# Tuning a minibinder against a ribonuclease P protein

The target is the ribonuclease P protein component from Rikenellaceae.

Target sequence: MTKVERLHTEGKKYYSYPYRLYVLDNTDGDADETVISVPKKIFKRAVKRNLVRRRTREALRHIKKECPDFAGKDILMVYTANEILEYGKIAECLSNALAKVAQGA

Starting binder: LKELIKDMLKIVKKYKRIVRKKRRNRRRKLKLIDKVEKILKGAKGVSKEKFDNYIFDVFEDLEKIIDDDDDADEKIFKKFEKVLKEAQ

Co-folded model of the target and the binder:
Amino acid sequence: MTKVERLHTEGKKYYSYPYRLYVLDNTDGDADETVISVPKKIFKRAVKRNLVRRRTREALRHIKKECPDFAGKDILMVYTANEILEYGKIAECLSNALAKVAQGA
Amino acid sequence: LKELIKDMLKIVKKYKRIVRKKRRNRRRKLKLIDKVEKILKGAKGVSKEKFDNYIFDVFEDLEKIIDDDDDADEKIFKKFEKVLKEAQ
Repeated sequence: MTKVERLHTEGKKYYSYPYRLYVLDNTDGDADETVISVPKKIFKRAVKRNLVRRRTREALRHIKKECPDFAGKDILMVYTANEILEYGKIAECLSNALAKVAQGA
Repeated sequence: LKELIKDMLKIVKKYKRIVRKKRRNRRRKLKLIDKVEKILKGAKGVSKEKFDNYIFDVFEDLEKIIDDDDDADEKIFKKFEKVLKEAQ
């Protein structure tokens, strides 16, 4: 079973607009893994999916710099909004989502 | 949350009427939207923290409903998103 399949099947579920999150504790002793999924059914053009992924990864990189030891978890993030949010909004929403995960562990 | 669930159930009711008139994927879509309806009814009276778990499942099932060439499917997704965004 792949890491993504484990996250989808066994992960603890969190909703924080615009993300659905599946979360597992990283017990393997390696670096935390984060997977960003943008559904093809909602965003049919790859350019739009890649834009959302890039903005999410960029925001995540910034958050990890400011909070360098973030939770010790593997996370699958699924973007569920029907619009492409601006970077500032994605960064705000991602910060809220990760705070929920850290507190709800 | 009571008003939010009521608004979402109204959206479900309208979507069911549209789907019943369709030929393509009618049974699959009705099965999935019936699951969404059941989730929403079960969410009545739950705490805010538990409510988020129900919303997770709603959007997971809504994503499964969407066909590439059916505007009604995208419309129900957009309506749910709008209602949730306004309730924040």

All structures and binding effects described here are computer predictions, not measurements.

## F56→K

Would the binder bind better or worse after F56→K, in its third helix? Far worse, the prediction says. The binder's F56 rests against target K13, Y14, Y15, R20 and Y22, whereas the lysine variant cannot be placed reliably on the target. Losing a broad aromatic surface and bringing a positive charge near two basic residues are both plausible causes. The starting design remains the current lead.

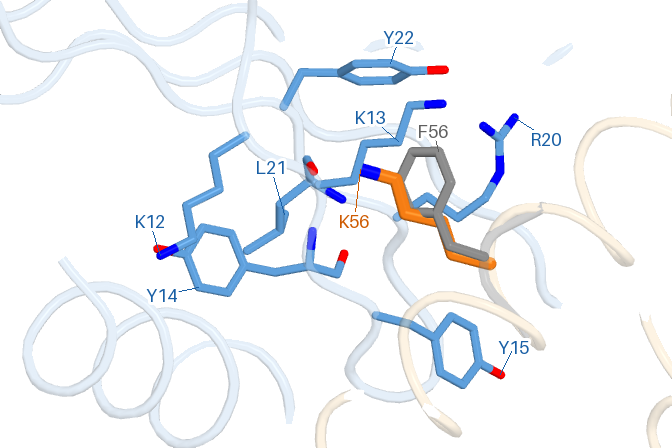
F56→K overlaid on the earlier pose near target K13, Y15, R20 and Y22, with the old side chain gray, the new one orange and target residues blue. The close-ups each come from a single predicted structure, whose polar contacts are dashed; the text follows the consensus of the predictions, so the two can differ.

## E81→N

Is E81→N, in the binder's fourth helix, a gain-of-affinity substitution? Yes, predicted affinity improves greatly. The glutamate hydrogen-bonds to target Y17 and the backbone of N82, but sits close to the target's negatively charged E83. The shorter, neutral asparagine still touches Y17 and hydrogen-bonds to the backbone of target T80, while binder L84 gains contact with target Y15. Relief of charge repulsion probably contributes. This variant becomes the current lead.

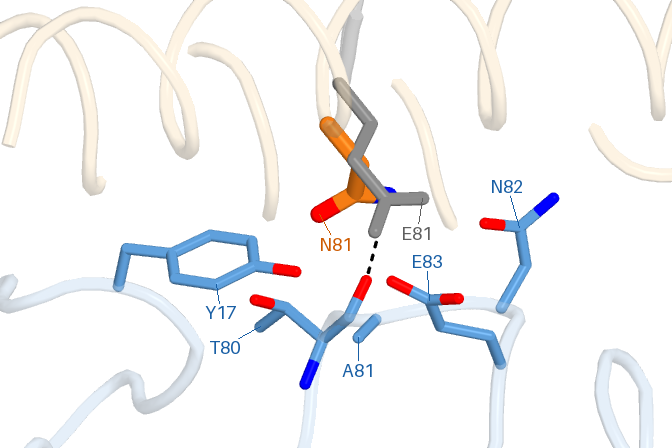
E81→N beside target Y17, T80, N82 and E83.

## F59→D

How does F59→D, in the third helix, change affinity for the target? It probably lowers it sharply. The phenylalanine lies against target Y15. Aspartate keeps that contact and adds a salt bridge to target R20 and a hydrogen bond to T80, but the binder's loop loses contacts with target I42 and K44. The new polar bonds may not repay the cost of removing a ring and stripping water from a charge. F59 stays.

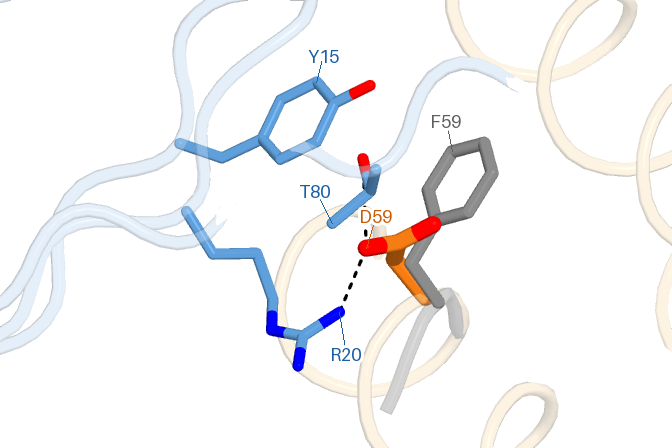
F59→D with target Y15, R20 and T80.

## F77→Y

Is F77→Y, in the fourth helix, tolerated without loss of affinity? Yes, with predicted affinity about unchanged. Either ring sits against target I42, T80 and N82, and tyrosine adds a hydrogen bond to the T80 backbone. That bond may simply replace one with water, for little net gain. The current lead keeps F77.

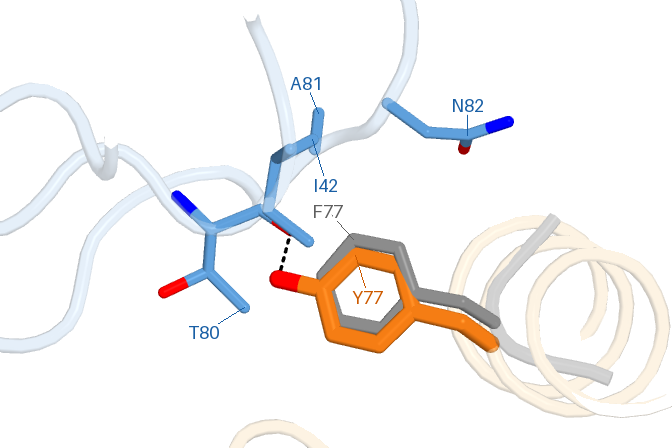
F77→Y among target I42, T80, A81 and N82.

## E60→F and K64→F

Would binding be stronger or weaker after E60→F and K64→F, both in the third helix? Much weaker, by prediction. In the current lead, E60 touches target R20 and hydrogen-bonds to target Y22, while binder K64 grazes target K41. The variant has no dependable bound structure. The bulky rings may fit poorly, but this step cannot separate their effects. Neither is kept.

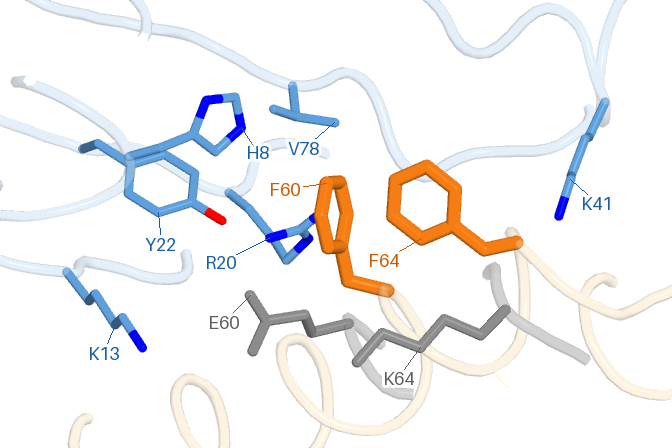
E60→F and K64→F overlaid on the earlier pose near target R20, Y22 and K41.

## I66→V

Does I66→V, in the loop between the third and fourth helices, bring a gain in affinity? No, computed affinity is essentially unchanged. Valine is one carbon smaller but meets target K41 and I42 as isoleucine does, suggesting that the extra carbon contributes little. I66 is retained.

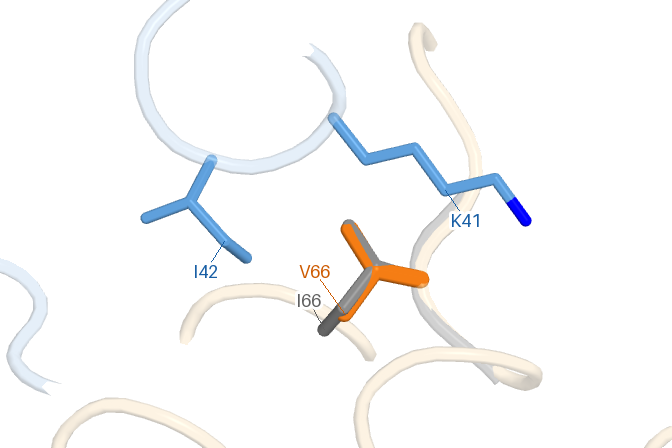
I66→V next to target K41 and I42.

## E74→D

What does E74→D, in the fourth helix, do to affinity? It is expected to leave it much the same. Neither the current lead's glutamate nor the shorter aspartate holds a steady contact with the target. A salt bridge appears between binder E60 and target K13 without evident benefit, and the mutation is not carried forward.

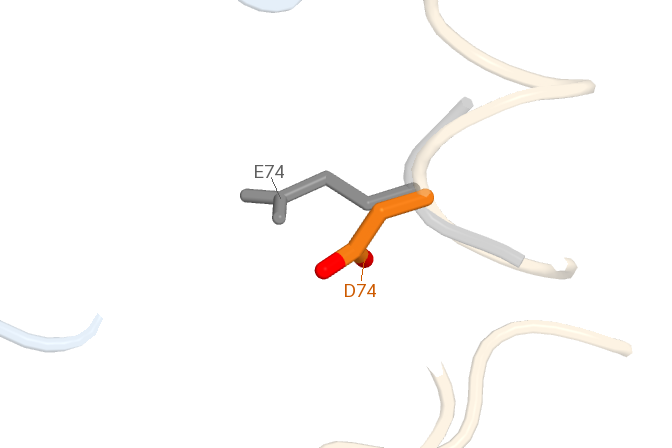
E74→D, with no target residue near enough to be drawn.

## I66→M

Can the binder's loop take I66→M without losing affinity? Yes, modelled affinity stays about level. The flexible methionine only brushes target K41 and I42, where isoleucine sits more snugly, and binder D68 loses contact with target K44. Together with the valine result, this suggests that close packing at position 66 is dispensable. The current lead is unchanged.

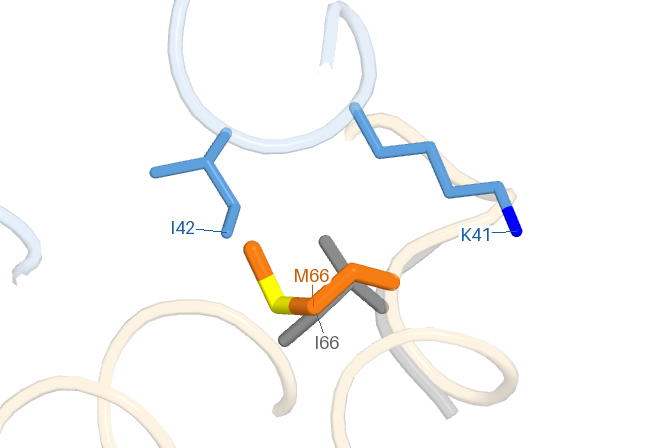
I66→M beside target K41 and I42.

## K64→Y and N81→F

Would the binder hold on better or worse with K64→Y in its third helix and N81→F in its fourth? Far worse, according to the prediction. Position 64 remains peripheral, with tyrosine skimming target H8 as well as K41. Binder F81 spreads across target Y17, A81, N82 and E83, but cannot make asparagine's hydrogen bond to the T80 backbone. Binder F59 also loses contact with target Y15. These losses may matter, though neither mutation is tested alone. Both are dropped.

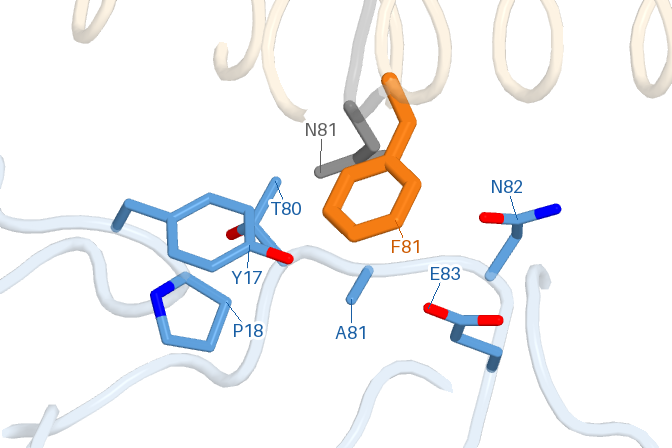
N81→F with target Y17, T80, A81, N82 and E83.

## E63→R and N81→R

Are E63→R, in the third helix, and N81→R, in the fourth, a gain-of-affinity pair? No, they greatly reduce predicted affinity. They remove the acid that pairs with target R20 and the amide that bonds to the backbone of target T80, and no trustworthy bound arrangement emerges. Repulsion between binder R63 and target R20 is plausible, as is crowding at position 81, but the blame cannot be divided. The binder keeps E63 and N81.

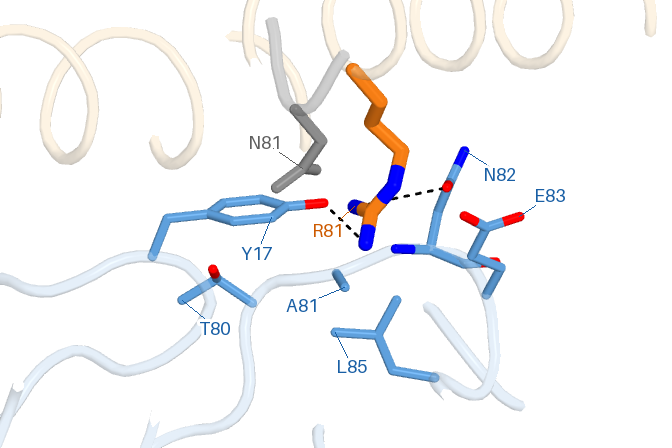
N81→R near target Y17, T80, N82 and E83.

## D52→M and D57→E

How do D52→M and D57→E, both in the third helix, change affinity? They are predicted to lower it. Methionine trades aspartate's salt bridge with target K100 for contact with target Y15. Binder position 57 goes from a glancing touch on target K13 to no lasting contact. The lost salt bridge is a reasonable suspect, though this step does not isolate it. The pair is set aside.

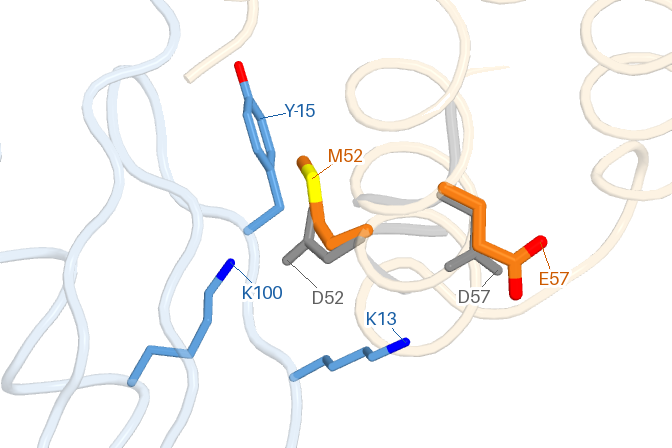
D52→M and D57→E with target K13, Y15 and K100.

## F56→Y

Is F56→Y, in the third helix, tolerated without loss of affinity? No, predicted affinity falls steeply. Tyrosine keeps the ring's contacts with target K13, R20 and Y22 and hydrogen-bonds to the latter two, but loses target Y14. Meanwhile, binder E60 lets go of R20 and Y22. The added hydroxyl may be costly to accommodate here, although the contacts alone do not explain so large a drop. F56 stays.

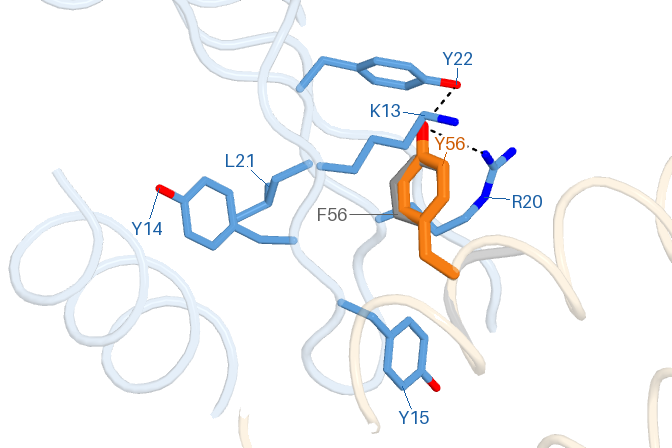
F56→Y among target K13, Y14, R20 and Y22.

## F77→T

Would the binder bind better or worse after F77→T, in its fourth helix? Much worse, the calculation suggests. Phenylalanine spans target I42, T80 and N82, while the threonine variant's position on the target is uncertain. Since tyrosine is tolerated here, the likely requirement is a large ring, whose reach threonine cannot match. The current lead retains F77.

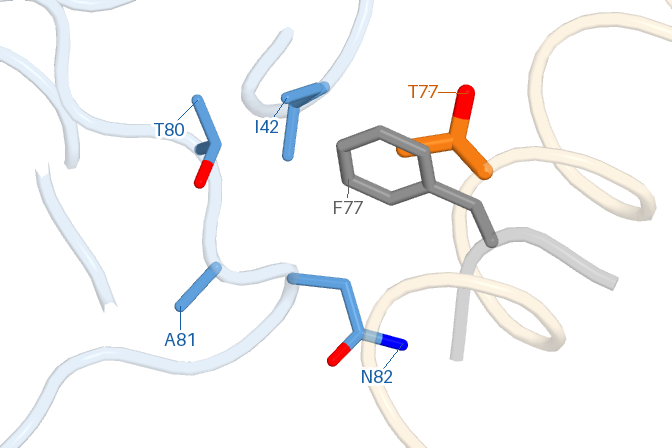
F77→T near target I42, T80, A81 and N82.

## L84→G

Is L84→G, in the fourth helix, an affinity-raising mutation? No, predicted affinity hardly moves. Leucine leans on target Y15, whereas glycine makes only faint contact with Y15 and Y17. The salt bridge from binder K85 to target E83 disappears and one from binder D69 to target K44 forms, so gains may offset losses. The mutation is not adopted.

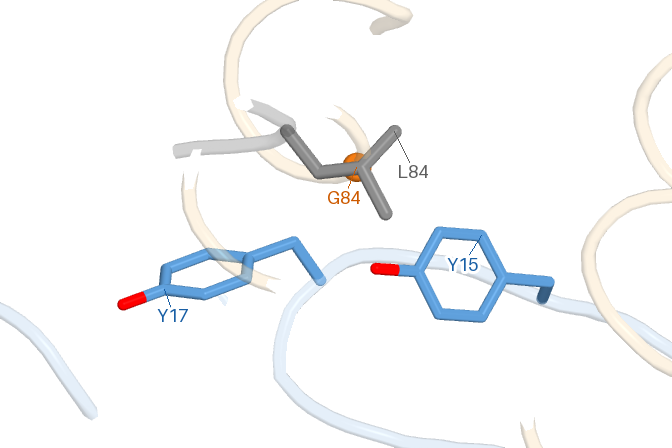
L84→G beside target Y15 and Y17.

## E60→D and E63→D

How does affinity respond to E60→D and E63→D in the third helix? It is expected to fall. Both shorter acids form salt bridges with target R20, where previously only binder E63 did, but position 60 loses its hydrogen bond to target Y22. Binder N81 and L84 also part from target Y17 and Y15, respectively. Shorter side chains may shift how the binder sits, at the fourth helix's expense. Neither mutation is kept.

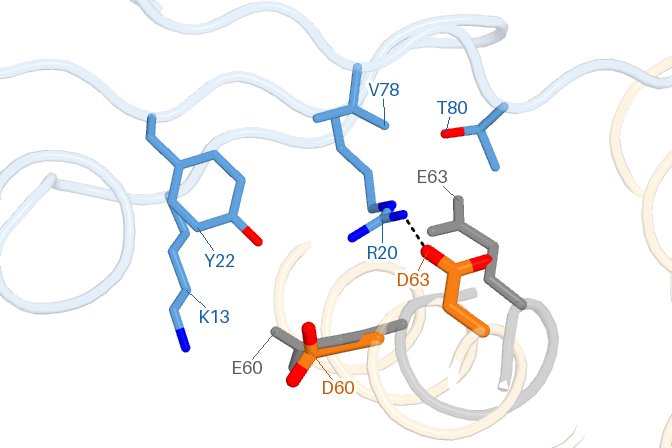
E60→D and E63→D with target K13, R20, Y22 and T80.

## E60→L

Does the third helix accept E60→L without loss of affinity? Yes, and predicted affinity even improves. Glutamate lies against target R20 and hydrogen-bonds to Y22, while leucine only grazes both. Binder N81 gains contact with target A81. These contacts do not readily explain the improvement; perhaps the glutamate pays more for shedding water than its interactions return. The L60 variant becomes the current lead.

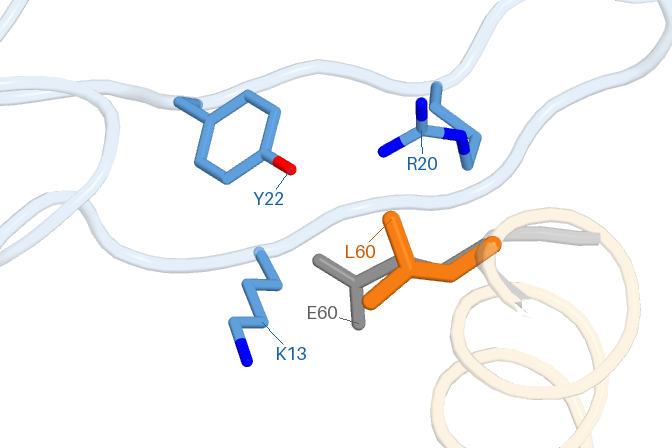
E60→L near target K13, R20 and Y22.

## D67→E and I76→F

Would binding be better or worse after D67→E, in the loop, and I76→F, in the fourth helix? Better, as modelled. Binder E67 just reaches target K41, where aspartate has no steady contact, and position 76 makes no lasting target contact before or after. New hydrogen bonds link binder E63 to target T80 and the backbone of binder K64 to target K41, though binder R28 also brings a like charge near K41. The benefit may be indirect and cannot be assigned to either mutation. Both are carried forward.

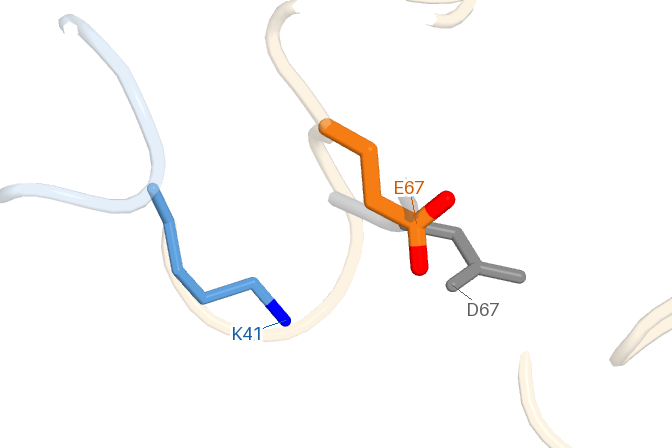
D67→E beside target K41.

## The design with E60→L, D67→E, I76→F and E81→N

The best design overall carries these four mutations and is predicted to bind far better than the starting one.

Final binder: LKELIKDMLKIVKKYKRIVRKKRRNRRRKLKLIDKVEKILKGAKGVSKEKFDNYIFDVFLDLEKIIEDDDDADEKFFKKFNKVLKEAQ

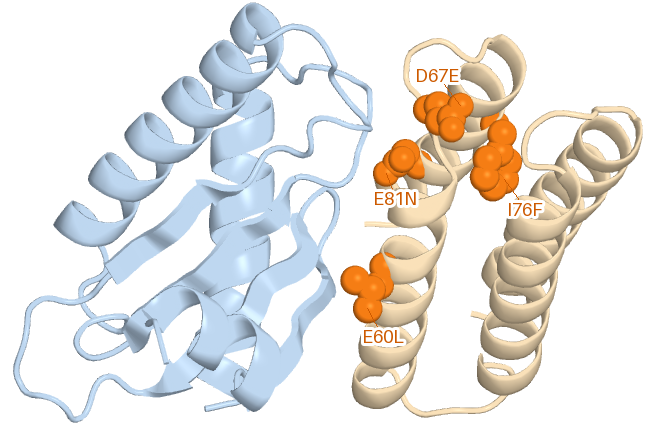
The whole final complex, with the target pale blue, the binder pale orange and side chains that differ from the start as orange spheres.

## What this target wants from a binder

The predictions favor an interface built on three aromatic binder residues. F56 lies against target K13, R20 and Y22, where even tyrosine is a poor substitute. F59 meets target Y15, R20 and T80 and is much preferred to aspartate. Position 77 covers target I42, T80 and N82, and accepts phenylalanine or tyrosine but not threonine.

Around those rings, the predictions favor neutral asparagine at binder position 81, bonded to the target's T80 backbone, and leucine over glutamate at 60. The salt bridges from binder E63 to target R20 and from binder D52 to target K100 look worth keeping, as does the binder's E67 and F76 combination, though that evidence comes only from paired mutations. Binder positions 66, 74 and 84 tolerate the changes tried.

The changes to avoid are removing the rings, placing an acid near target E83 and, less certainly, putting bulky residues at binder position 81. An added hydrogen bond or salt bridge is not enough to raise predicted affinity, especially when it comes at the cost of a well-placed phenylalanine.